Antibody Fv designs against a Kosakonia DUF5615 domain-containing protein

An arginine, the last of three in a row on one strand, lay between the antibody's heavy and light chains and touched both. It belonged to the target, a DUF5615 domain-containing protein from Kosakonia, possibly represented here by a single domain. All structures and binding effects below were predicted by computation, and none was measured.

Target sequence: MTSNKRWLSFILAEEGTFDALLCKFERAFQQPLICRDDKGRYIARAVCQDFEIQVIDKQDRLSELLCDEHYVLDVIIASDDHFNEAFEARIKALLSDHAIQWTRRRWAPHSLS

Starting Fv: VH: EVQLVESGGGLVQPGGSLRLSCAASGFTLDFPFTHWVRQAPGKGLEWVGWIKTDDGQTDYADSVKGRFTISADTSKNTAYLQMNSLRAEDTAVYYCARERVLKPYWGQGTLVTVSS VL: DIQMTQSPSSLSASVGDRVTITCRASQDIDEDLAWYQQKPGKAPKLLIYSADLLNSGVPSRFSGSGSGTDFTLTISSLQPEDFATYYCQQDYSSPLTFGQGTKVEIK

This is the structural model for those sequences.
Amino acid sequence: MTSNKRWLSFILAEEGTFDALLCKFERAFQQPLICRDDKGRYIARAVCQDFEIQVIDKQDRLSELLCDEHYVLDVIIASDDHFNEAFEARIKALLSDHAIQWTRRRWAPHSLS
Amino acid sequence: EVQLVESGGGLVQPGGSLRLSCAASGFTLDFPFTHWVRQAPGKGLEWVGWIKTDDGQTDYADSVKGRFTISADTSKNTAYLQMNSLRAEDTAVYYCARERVLKPYWGQGTLVTVSS
Amino acid sequence: DIQMTQSPSSLSASVGDRVTITCRASQDIDEDLAWYQQKPGKAPKLLIYSADLLNSGVPSRFSGSGSGTDFTLTISSLQPEDFATYYCQQDYSSPLTFGQGTKVEIK
Repeated sequence: MTSNKRWLSFILAEEGTFDALLCKFERAFQQPLICRDDKGRYIARAVCQDFEIQVIDKQDRLSELLCDEHYVLDVIIASDDHFNEAFEARIKALLSDHAIQWTRRRWAPHSLS
Repeated sequence: EVQLVESGGGLVQPGGSLRLSCAASGFTLDFPFTHWVRQAPGKGLEWVGWIKTDDGQTDYADSVKGRFTISADTSKNTAYLQMNSLRAEDTAVYYCARERVLKPYWGQGTLVTVSS
Repeated sequence: DIQMTQSPSSLSASVGDRVTITCRASQDIDEDLAWYQQKPGKAPKLLIYSADLLNSGVPSRFSGSGSGTDFTLTISSLQPEDFATYYCQQDYSSPLTFGQGTKVEIK
């Protein structure tokens, strides 16, 4: 059992529709994304071999206060094998290779430092 | 309508205990972090701790470590702050905030007064 | 722990003034910095996240800049509703920490 789940999150700079963005992610990660409606927000999830991703719509259809300015990618790791600069660089390269633009990224709950 | 409502504040004597609740409504389940932040009268903001509700990880400020415990009940969409061995310097308005990694949304606070 | 030092601690300004508040981190925190506005008796309100990203509903006269250790909140033309206390906060590493606050008062 592990309690070391960590999130590598990206604020995306994509202006197209959520569906168009999901197509880019399906190509980049070579996994189907399963989209669900979570209390008025679409969230698309894929399980990769050794991490998960979720892509989060910026629109919250039930609450204007929860609407975001940007789409978000979360890369969720369950072990510290990927808690390093090499994995981060691998994800950045996948995004770049598939023309997925982003402006900021953050590890949580703790930085790599 | 989205709301974060803190409750359970009040007057308690030094050495006493109190449990605060942070009930969320209208939030998506993808807000996995809940923070507690406090503000003593006339003072600045002090982070107390967080819980990551998907796996139960927590962390605490040194000033409260060992005395305060954060927990969550995802079925009730509620987080808790259990405060033990309370001291006068714990007197503050306690806020909760729900966060998707980069962007928190705050409640309105509940007052805890620790006084003889 | 990462210490956040704000400057100045307080300032007096007139409506229409350009106001600049700085925040310095004790170590490199990338862009993992937020700015909050707080009025008496109210919860903090998020203005800026990730150093320079404007939160929804926040007027465009607010802007943030900086990376690493030195960060700035700017109000380009101060309005009556902007008289408040402003806090920076790092979210780079736990424990999360706030600056001591900057009180902006009417001149």

Antibody residues carry H: or L: for the heavy or light chain and are numbered sequentially along each. Target residues have no prefix. Each design was built on, and compared with, the incumbent, the best design up to that point.

1. H:Gln57Met replaced a CDR-H2 glutamine that hydrogen-bonded to the backbone of Ser3. The design ranked level with the starting Fv and was not kept. Methionine only grazed Ser3 and Asn4, so the bond to this target loop probably contributed little.

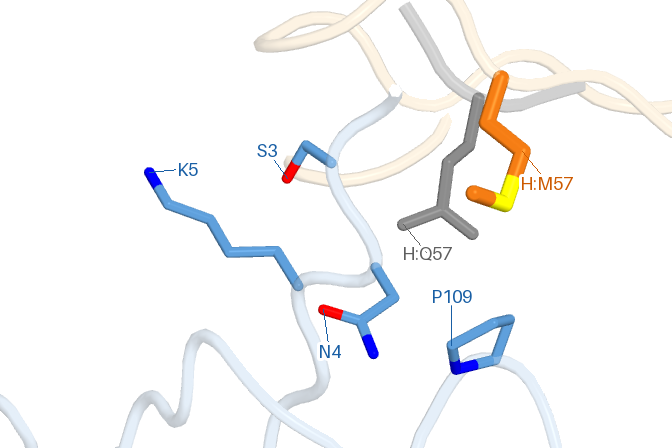
H:Gln57Met near Ser3, Asn4, Lys5 and Pro109, with the old side chain gray, the new one orange and target residues blue. Each close-up shows one of several predicted models, with close polar atoms joined by dashes; the discussion ignores those that don't recur across predictions.

2. In CDR-H3, H:Lys103Arg altered a lysine that formed salt bridges with Asp68 and Glu69. This design ranked worse. Arginine paired with Asp68 but not Glu69, and the backbone hydrogen bond from H:Val101 to Arg106 disappeared. Despite the shared charge, lysine's smaller tip may have fitted this acidic loop better.

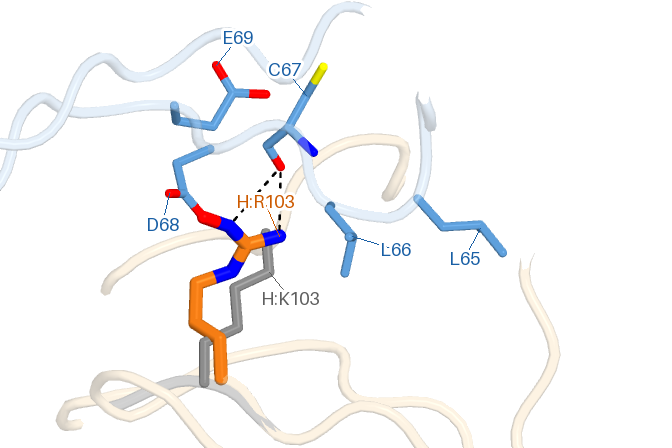
H:Lys103Arg beside Leu66, Asp68 and Glu69.

3. H:Gln57Tyr put an aromatic ring in place of the glutamine bonded to Ser3. Predicted affinity was essentially unchanged, and the incumbent stayed. Tyrosine lay against Pro109 and hydrogen-bonded to His110, while backbone bonds to Arg106 and Ser111 were lost elsewhere. Gains and losses may have cancelled at a tolerant position.

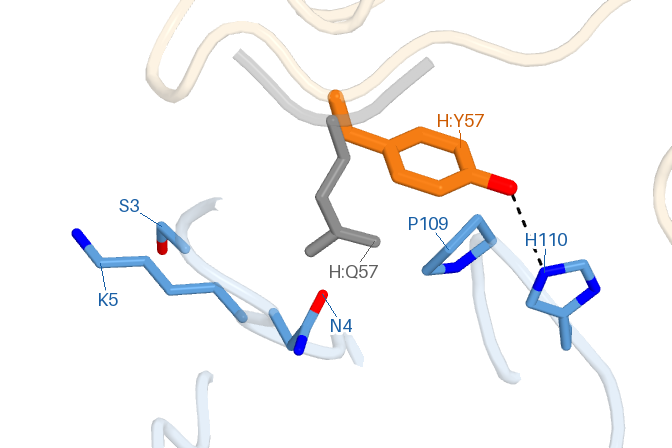
H:Gln57Tyr with Ser3, Asn4, Pro109 and His110.

4. H:Leu29Val shortened a CDR-H1 residue that had no consistent target contact. The mutation was expected to reduce affinity. Valine touched Arg41 and H:Thr28 bonded to Asp60, but Arg106 lost contacts with H:Val101 and L:Asp32. The contacts gave no clear explanation, though a beta-branched side chain might have reshaped the loop.

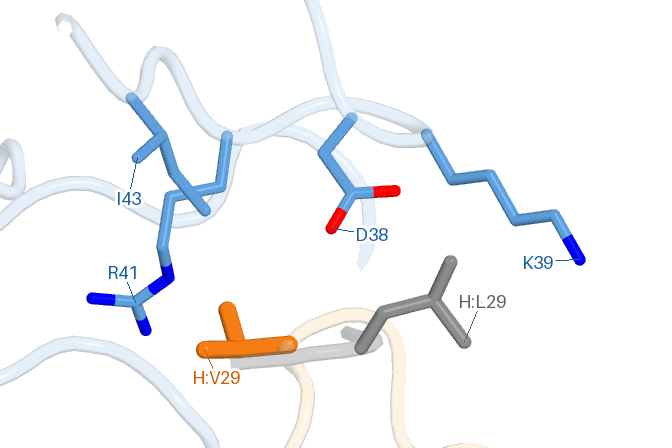
H:Leu29Val near Asp38, Lys39, Arg41 and Ile43.

5. H:Leu102Asn made a polar residue of the CDR-H3 leucine that rested on Ile11 and Arg106. It ranked worse than the incumbent. The complex could not be modelled reliably, leaving the new contacts unknown. Asparagine was probably a poor cover for Ile11 and the aliphatic stem of the arginine.

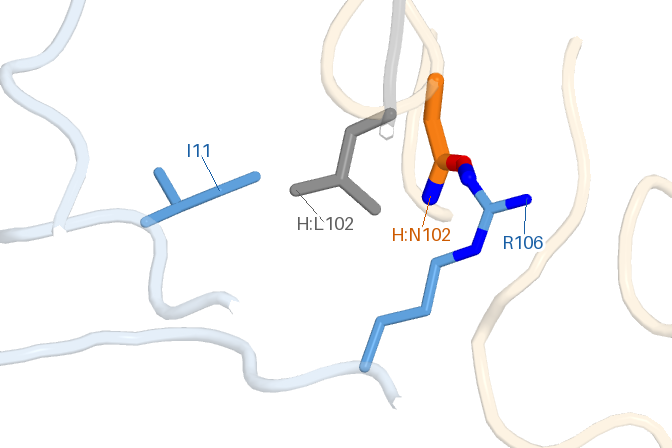
H:Leu102Asn with Ile11 and Arg106.

6. H:Asp55Gly came together with L:Asp52Leu. The CDR-H2 aspartate had only brushed Ser3, Asn4 and Lys5, whereas the CDR-L2 aspartate formed a salt bridge with Arg104. A large reduction in affinity was expected. No dependable binding arrangement emerged. Removing Arg104's charge partner was a plausible cause, but added flexibility from glycine could also have mattered.

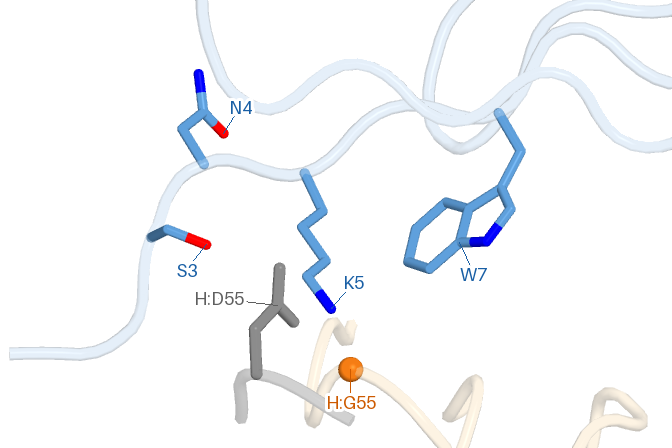
H:Asp55Gly near Ser3, Asn4, Lys5 and Trp7.

7. L:Ser50Pro and L:Leu54Pro both fell in CDR-L2. The serine had hydrogen-bonded to Arg104 through its side chain and backbone, and the leucine had scarcely reached Glu69. The pair ranked far worse, and the antibody's placement on the target was uncertain. Proline lacks a hydroxyl and an amide hydrogen and restricts the backbone, so either mutation could have distorted the loop facing Arg104.

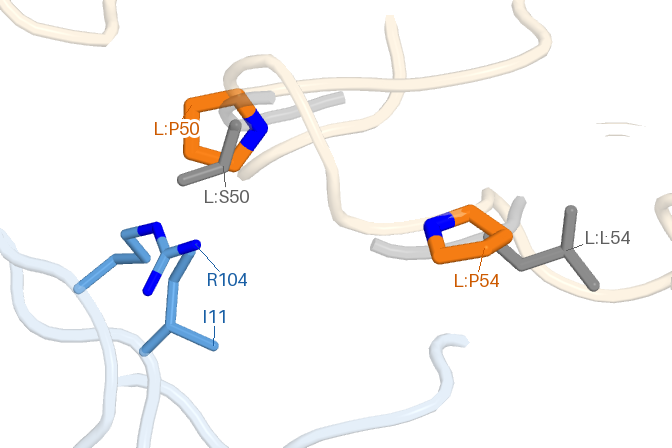
L:Ser50Pro and L:Leu54Pro with Ile11 and Arg104.

8. H:Leu102Trp enlarged the CDR-H3 side chain lying on Ile11 and Arg106. It was expected to enhance affinity greatly, and the design became the incumbent. Tryptophan hydrogen-bonded to Ser9 and spread across Ser9, Ile11, Arg104, Arg105 and Arg106. H:Asp54 also gained a bond to Trp7, although L:Ser50 lost its backbone bond to Arg104. Taken with the asparagine result, this suggested that these strands wanted a broad, mostly nonpolar surface, with the indole NH supplying a polar contact as well.

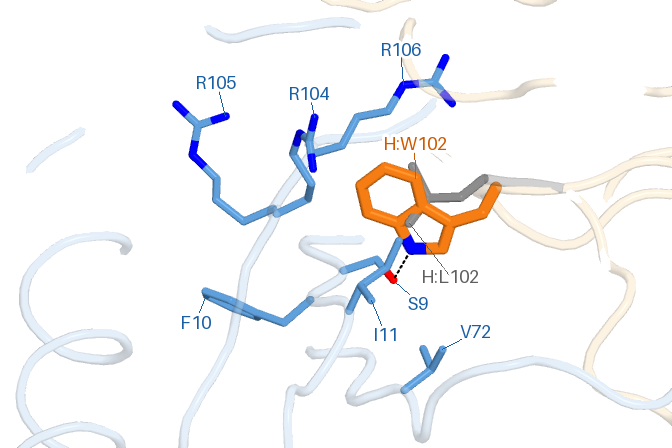
H:Leu102Trp with Ser9, Ile11, Val72 and Arg104 to Arg106.

9. In CDR-L3, L:Tyr92Val removed a ring that leaned on Ser111. The ranking hardly moved, and tyrosine was retained. Valine touched His110 instead and bonded to it through the backbone, suggesting that the target's terminal loop did not need a large aromatic partner here.

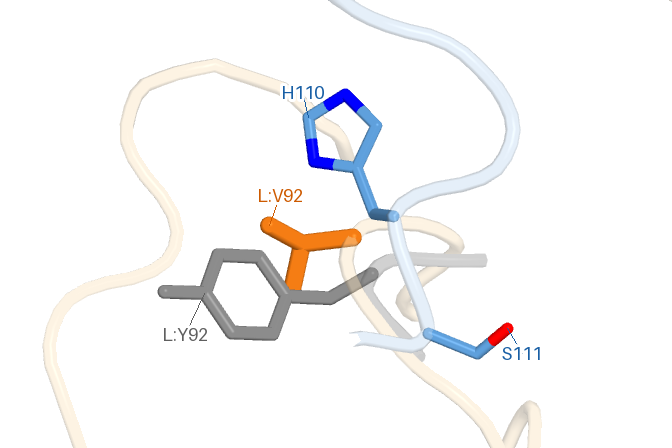
L:Tyr92Val beside His110 and Ser111.

10. L:Leu96Tyr changed a CDR-L3 leucine that had no persistent contact with the target. The design ranked better and took over as incumbent. Tyrosine packed against Pro109 and hydrogen-bonded to Arg106 and the Pro109 backbone. Its reach and hydroxyl probably made an idle position useful, outweighing the loss of a salt bridge between L:Asp32 and Arg106.

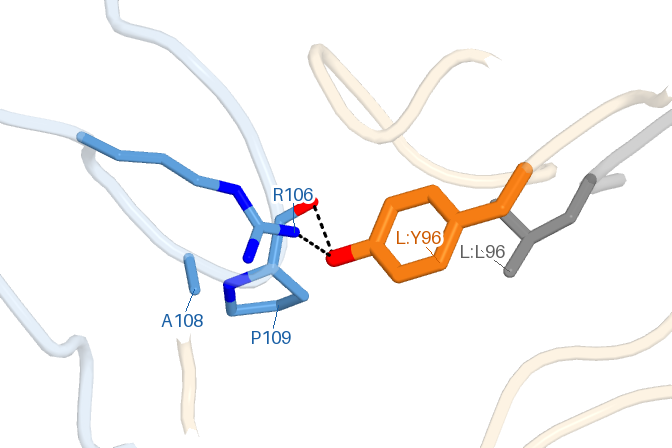
L:Leu96Tyr with Arg106, Ala108 and Pro109.

11. H:Asp30Tyr was combined with H:Arg100Glu. In the incumbent, the CDR-H1 aspartate lay against Ile43 and Ile56, and the CDR-H3 arginine paired with Asp68 while sitting close to the like-charged Arg41. The combination was expected to reduce affinity. Tyrosine kept the isoleucine contacts, but glutamate found no stable partner. Losing the Asp68 salt bridge may have cost more than relieving the repulsion gained, although the mutations were not tested separately.

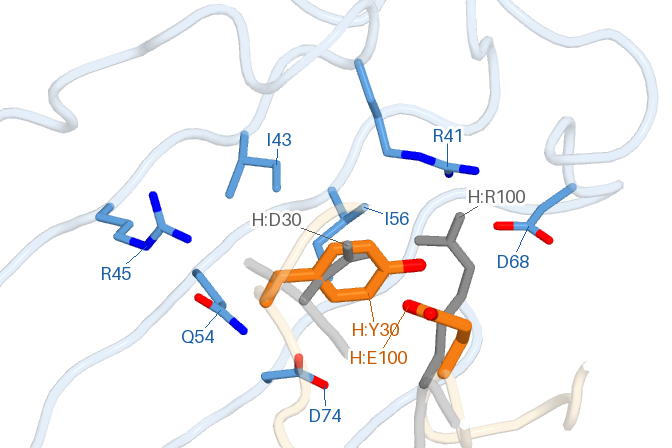
H:Asp30Tyr and H:Arg100Glu near Arg41, Ile43, Ile56 and Asp68.

12. H:Asp54Val and L:Tyr49Asn were introduced together. The CDR-H2 aspartate had touched Lys5 and hydrogen-bonded to Trp7, while the framework tyrosine had covered Ile11 and bonded to Glu69. The result ranked far worse. Valine still contacted Lys5 and Trp7, without the hydrogen bond, and asparagine no longer engaged the target. The H:Lys103 salt bridge to Glu69 and a bond from L:Ser50 to Arg104 also vanished. Losing the tyrosine plausibly loosened this whole patch, but its share of the effect was unresolved.

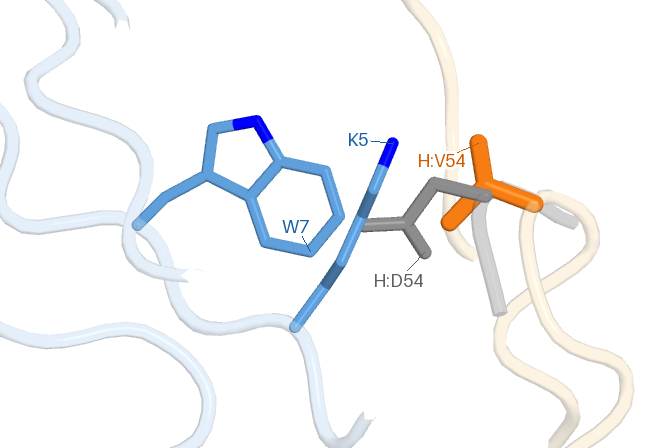
H:Asp54Val beside Lys5 and Trp7.

13. L:Asp52Thr and L:Tyr96Asp replaced, respectively, Arg104's salt-bridge partner and the ring that contacted Arg106 and Pro109. This design ranked worse. Threonine kept a hydrogen bond to Arg104 without the charge pairing, and the new aspartate made no lasting contact. It was probably too short to stand in for tyrosine, even near an arginine, though either mutation could have caused the decline.

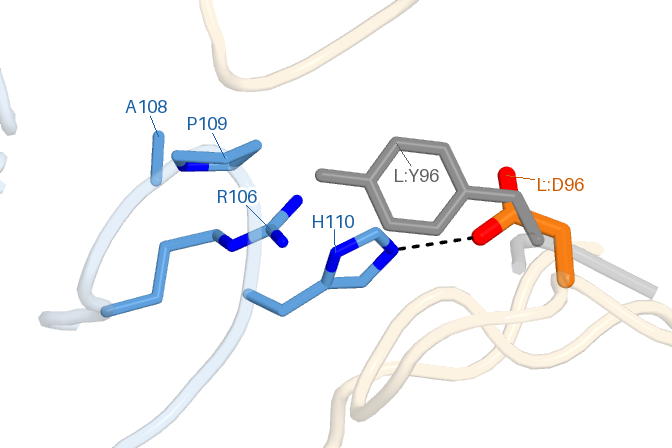
L:Tyr96Asp with Arg106, Ala108, Pro109 and His110.

14. H:Pro32Glu exchanged a CDR-H1 proline that sat against Trp7. Little change in affinity was expected, so the incumbent stood. Glutamate did not settle on the target, but H:Lys52 moved against Trp7 and H:Asp54 formed a salt bridge with Lys5, perhaps compensating.

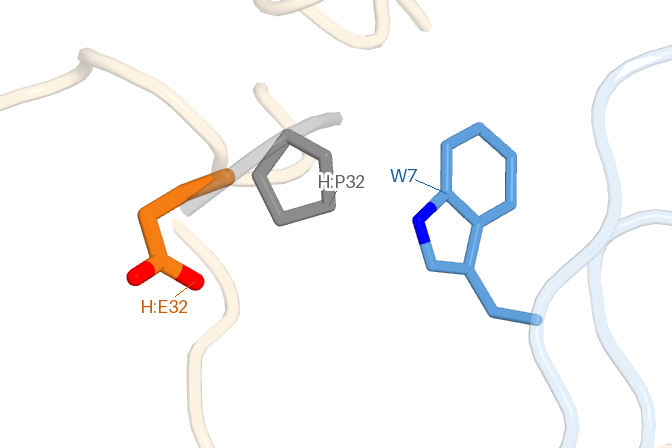
H:Pro32Glu near Trp7.

15. L:Ser56Lys lengthened a CDR-L2 residue whose backbone hydrogen-bonded to Glu69. It ranked about the same and was not carried forward. Lysine preserved that bond and touched Cys67, yet formed no salt bridge with the acidic loop. The side chain seemed to matter little where the backbone made the bond.

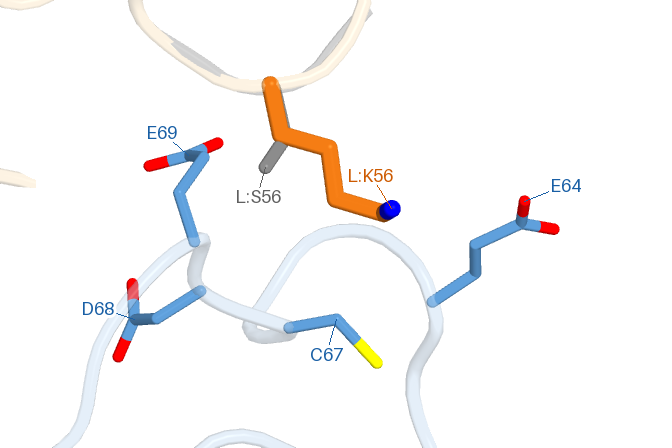
L:Ser56Lys near Glu64, Cys67, Asp68 and Glu69.

16. L:Asp91Glu and L:Tyr92His changed adjacent CDR-L3 residues. The aspartate had held Arg106 by a salt bridge and a backbone hydrogen bond, and the tyrosine had met Ser111 through packing and a backbone bond. Together they were expected to enhance affinity, giving a new incumbent. Glutamate kept both polar links to Arg106, while histidine packed against Ser111 and bonded to it through its side chain. A longer acid or a more polar ring may have improved the fit, but heavy-chain contacts shifted too, and neither mutation could be credited alone.

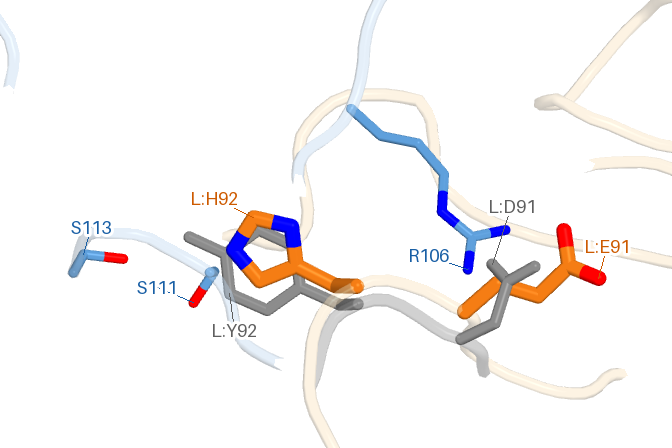
L:Asp91Glu and L:Tyr92His with Arg106, Ser111 and Ser113.

The best design overall was design 16, carrying H:Leu102Trp, L:Leu96Tyr, L:Asp91Glu and L:Tyr92His. It ranked far better than the starting Fv, and its interface was predicted with confidence.

Final Fv: VH: EVQLVESGGGLVQPGGSLRLSCAASGFTLDFPFTHWVRQAPGKGLEWVGWIKTDDGQTDYADSVKGRFTISADTSKNTAYLQMNSLRAEDTAVYYCARERVWKPYWGQGTLVTVSS VL: DIQMTQSPSSLSASVGDRVTITCRASQDIDEDLAWYQQKPGKAPKLLIYSADLLNSGVPSRFSGSGSGTDFTLTISSLQPEDFATYYCQQEHSSPYTFGQGTKVEIK

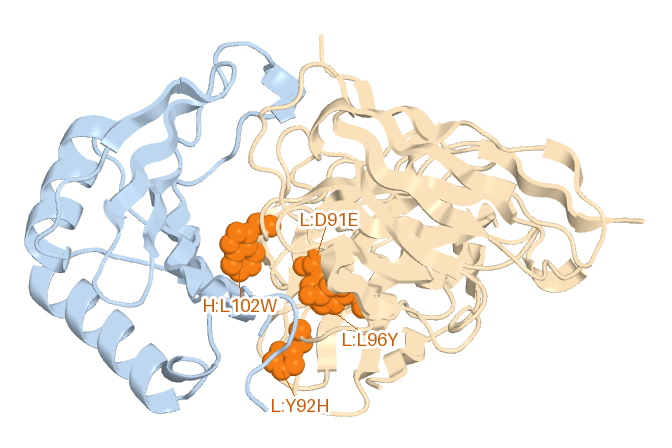
The whole final complex, with the target pale blue, the antibody pale orange and side chains that differ from the start shown as orange spheres.

The predictions favored a binder centered on the strands bearing Ser9, Ile11 and Arg104 to Arg106. The clearest preference was for a large aromatic side chain at H:102, followed by tyrosine at L:96, which retained its Pro109 contacts in the final model. Acids at L:30, L:52 and L:91 met Arg105, Arg104 and Arg106 respectively, while H:Arg100 and H:Lys103 complemented the acidic loop at Asp68 and Glu69. L:Tyr49 and L:Ser50 appeared worth preserving, and histidine at L:92 was favored alongside L:Glu91, though this evidence came from paired mutations. H:32, H:57 and L:56 tolerated the replacements tried without gain.

The predictions argued against a small polar residue at H:102, arginine at H:103 and valine at H:29. With less certainty about the individual causes, they also disfavored prolines in CDR-L2, charge reversal at H:100, removal of the acid at L:52, and short polar replacements for the tyrosines at L:49 and L:96.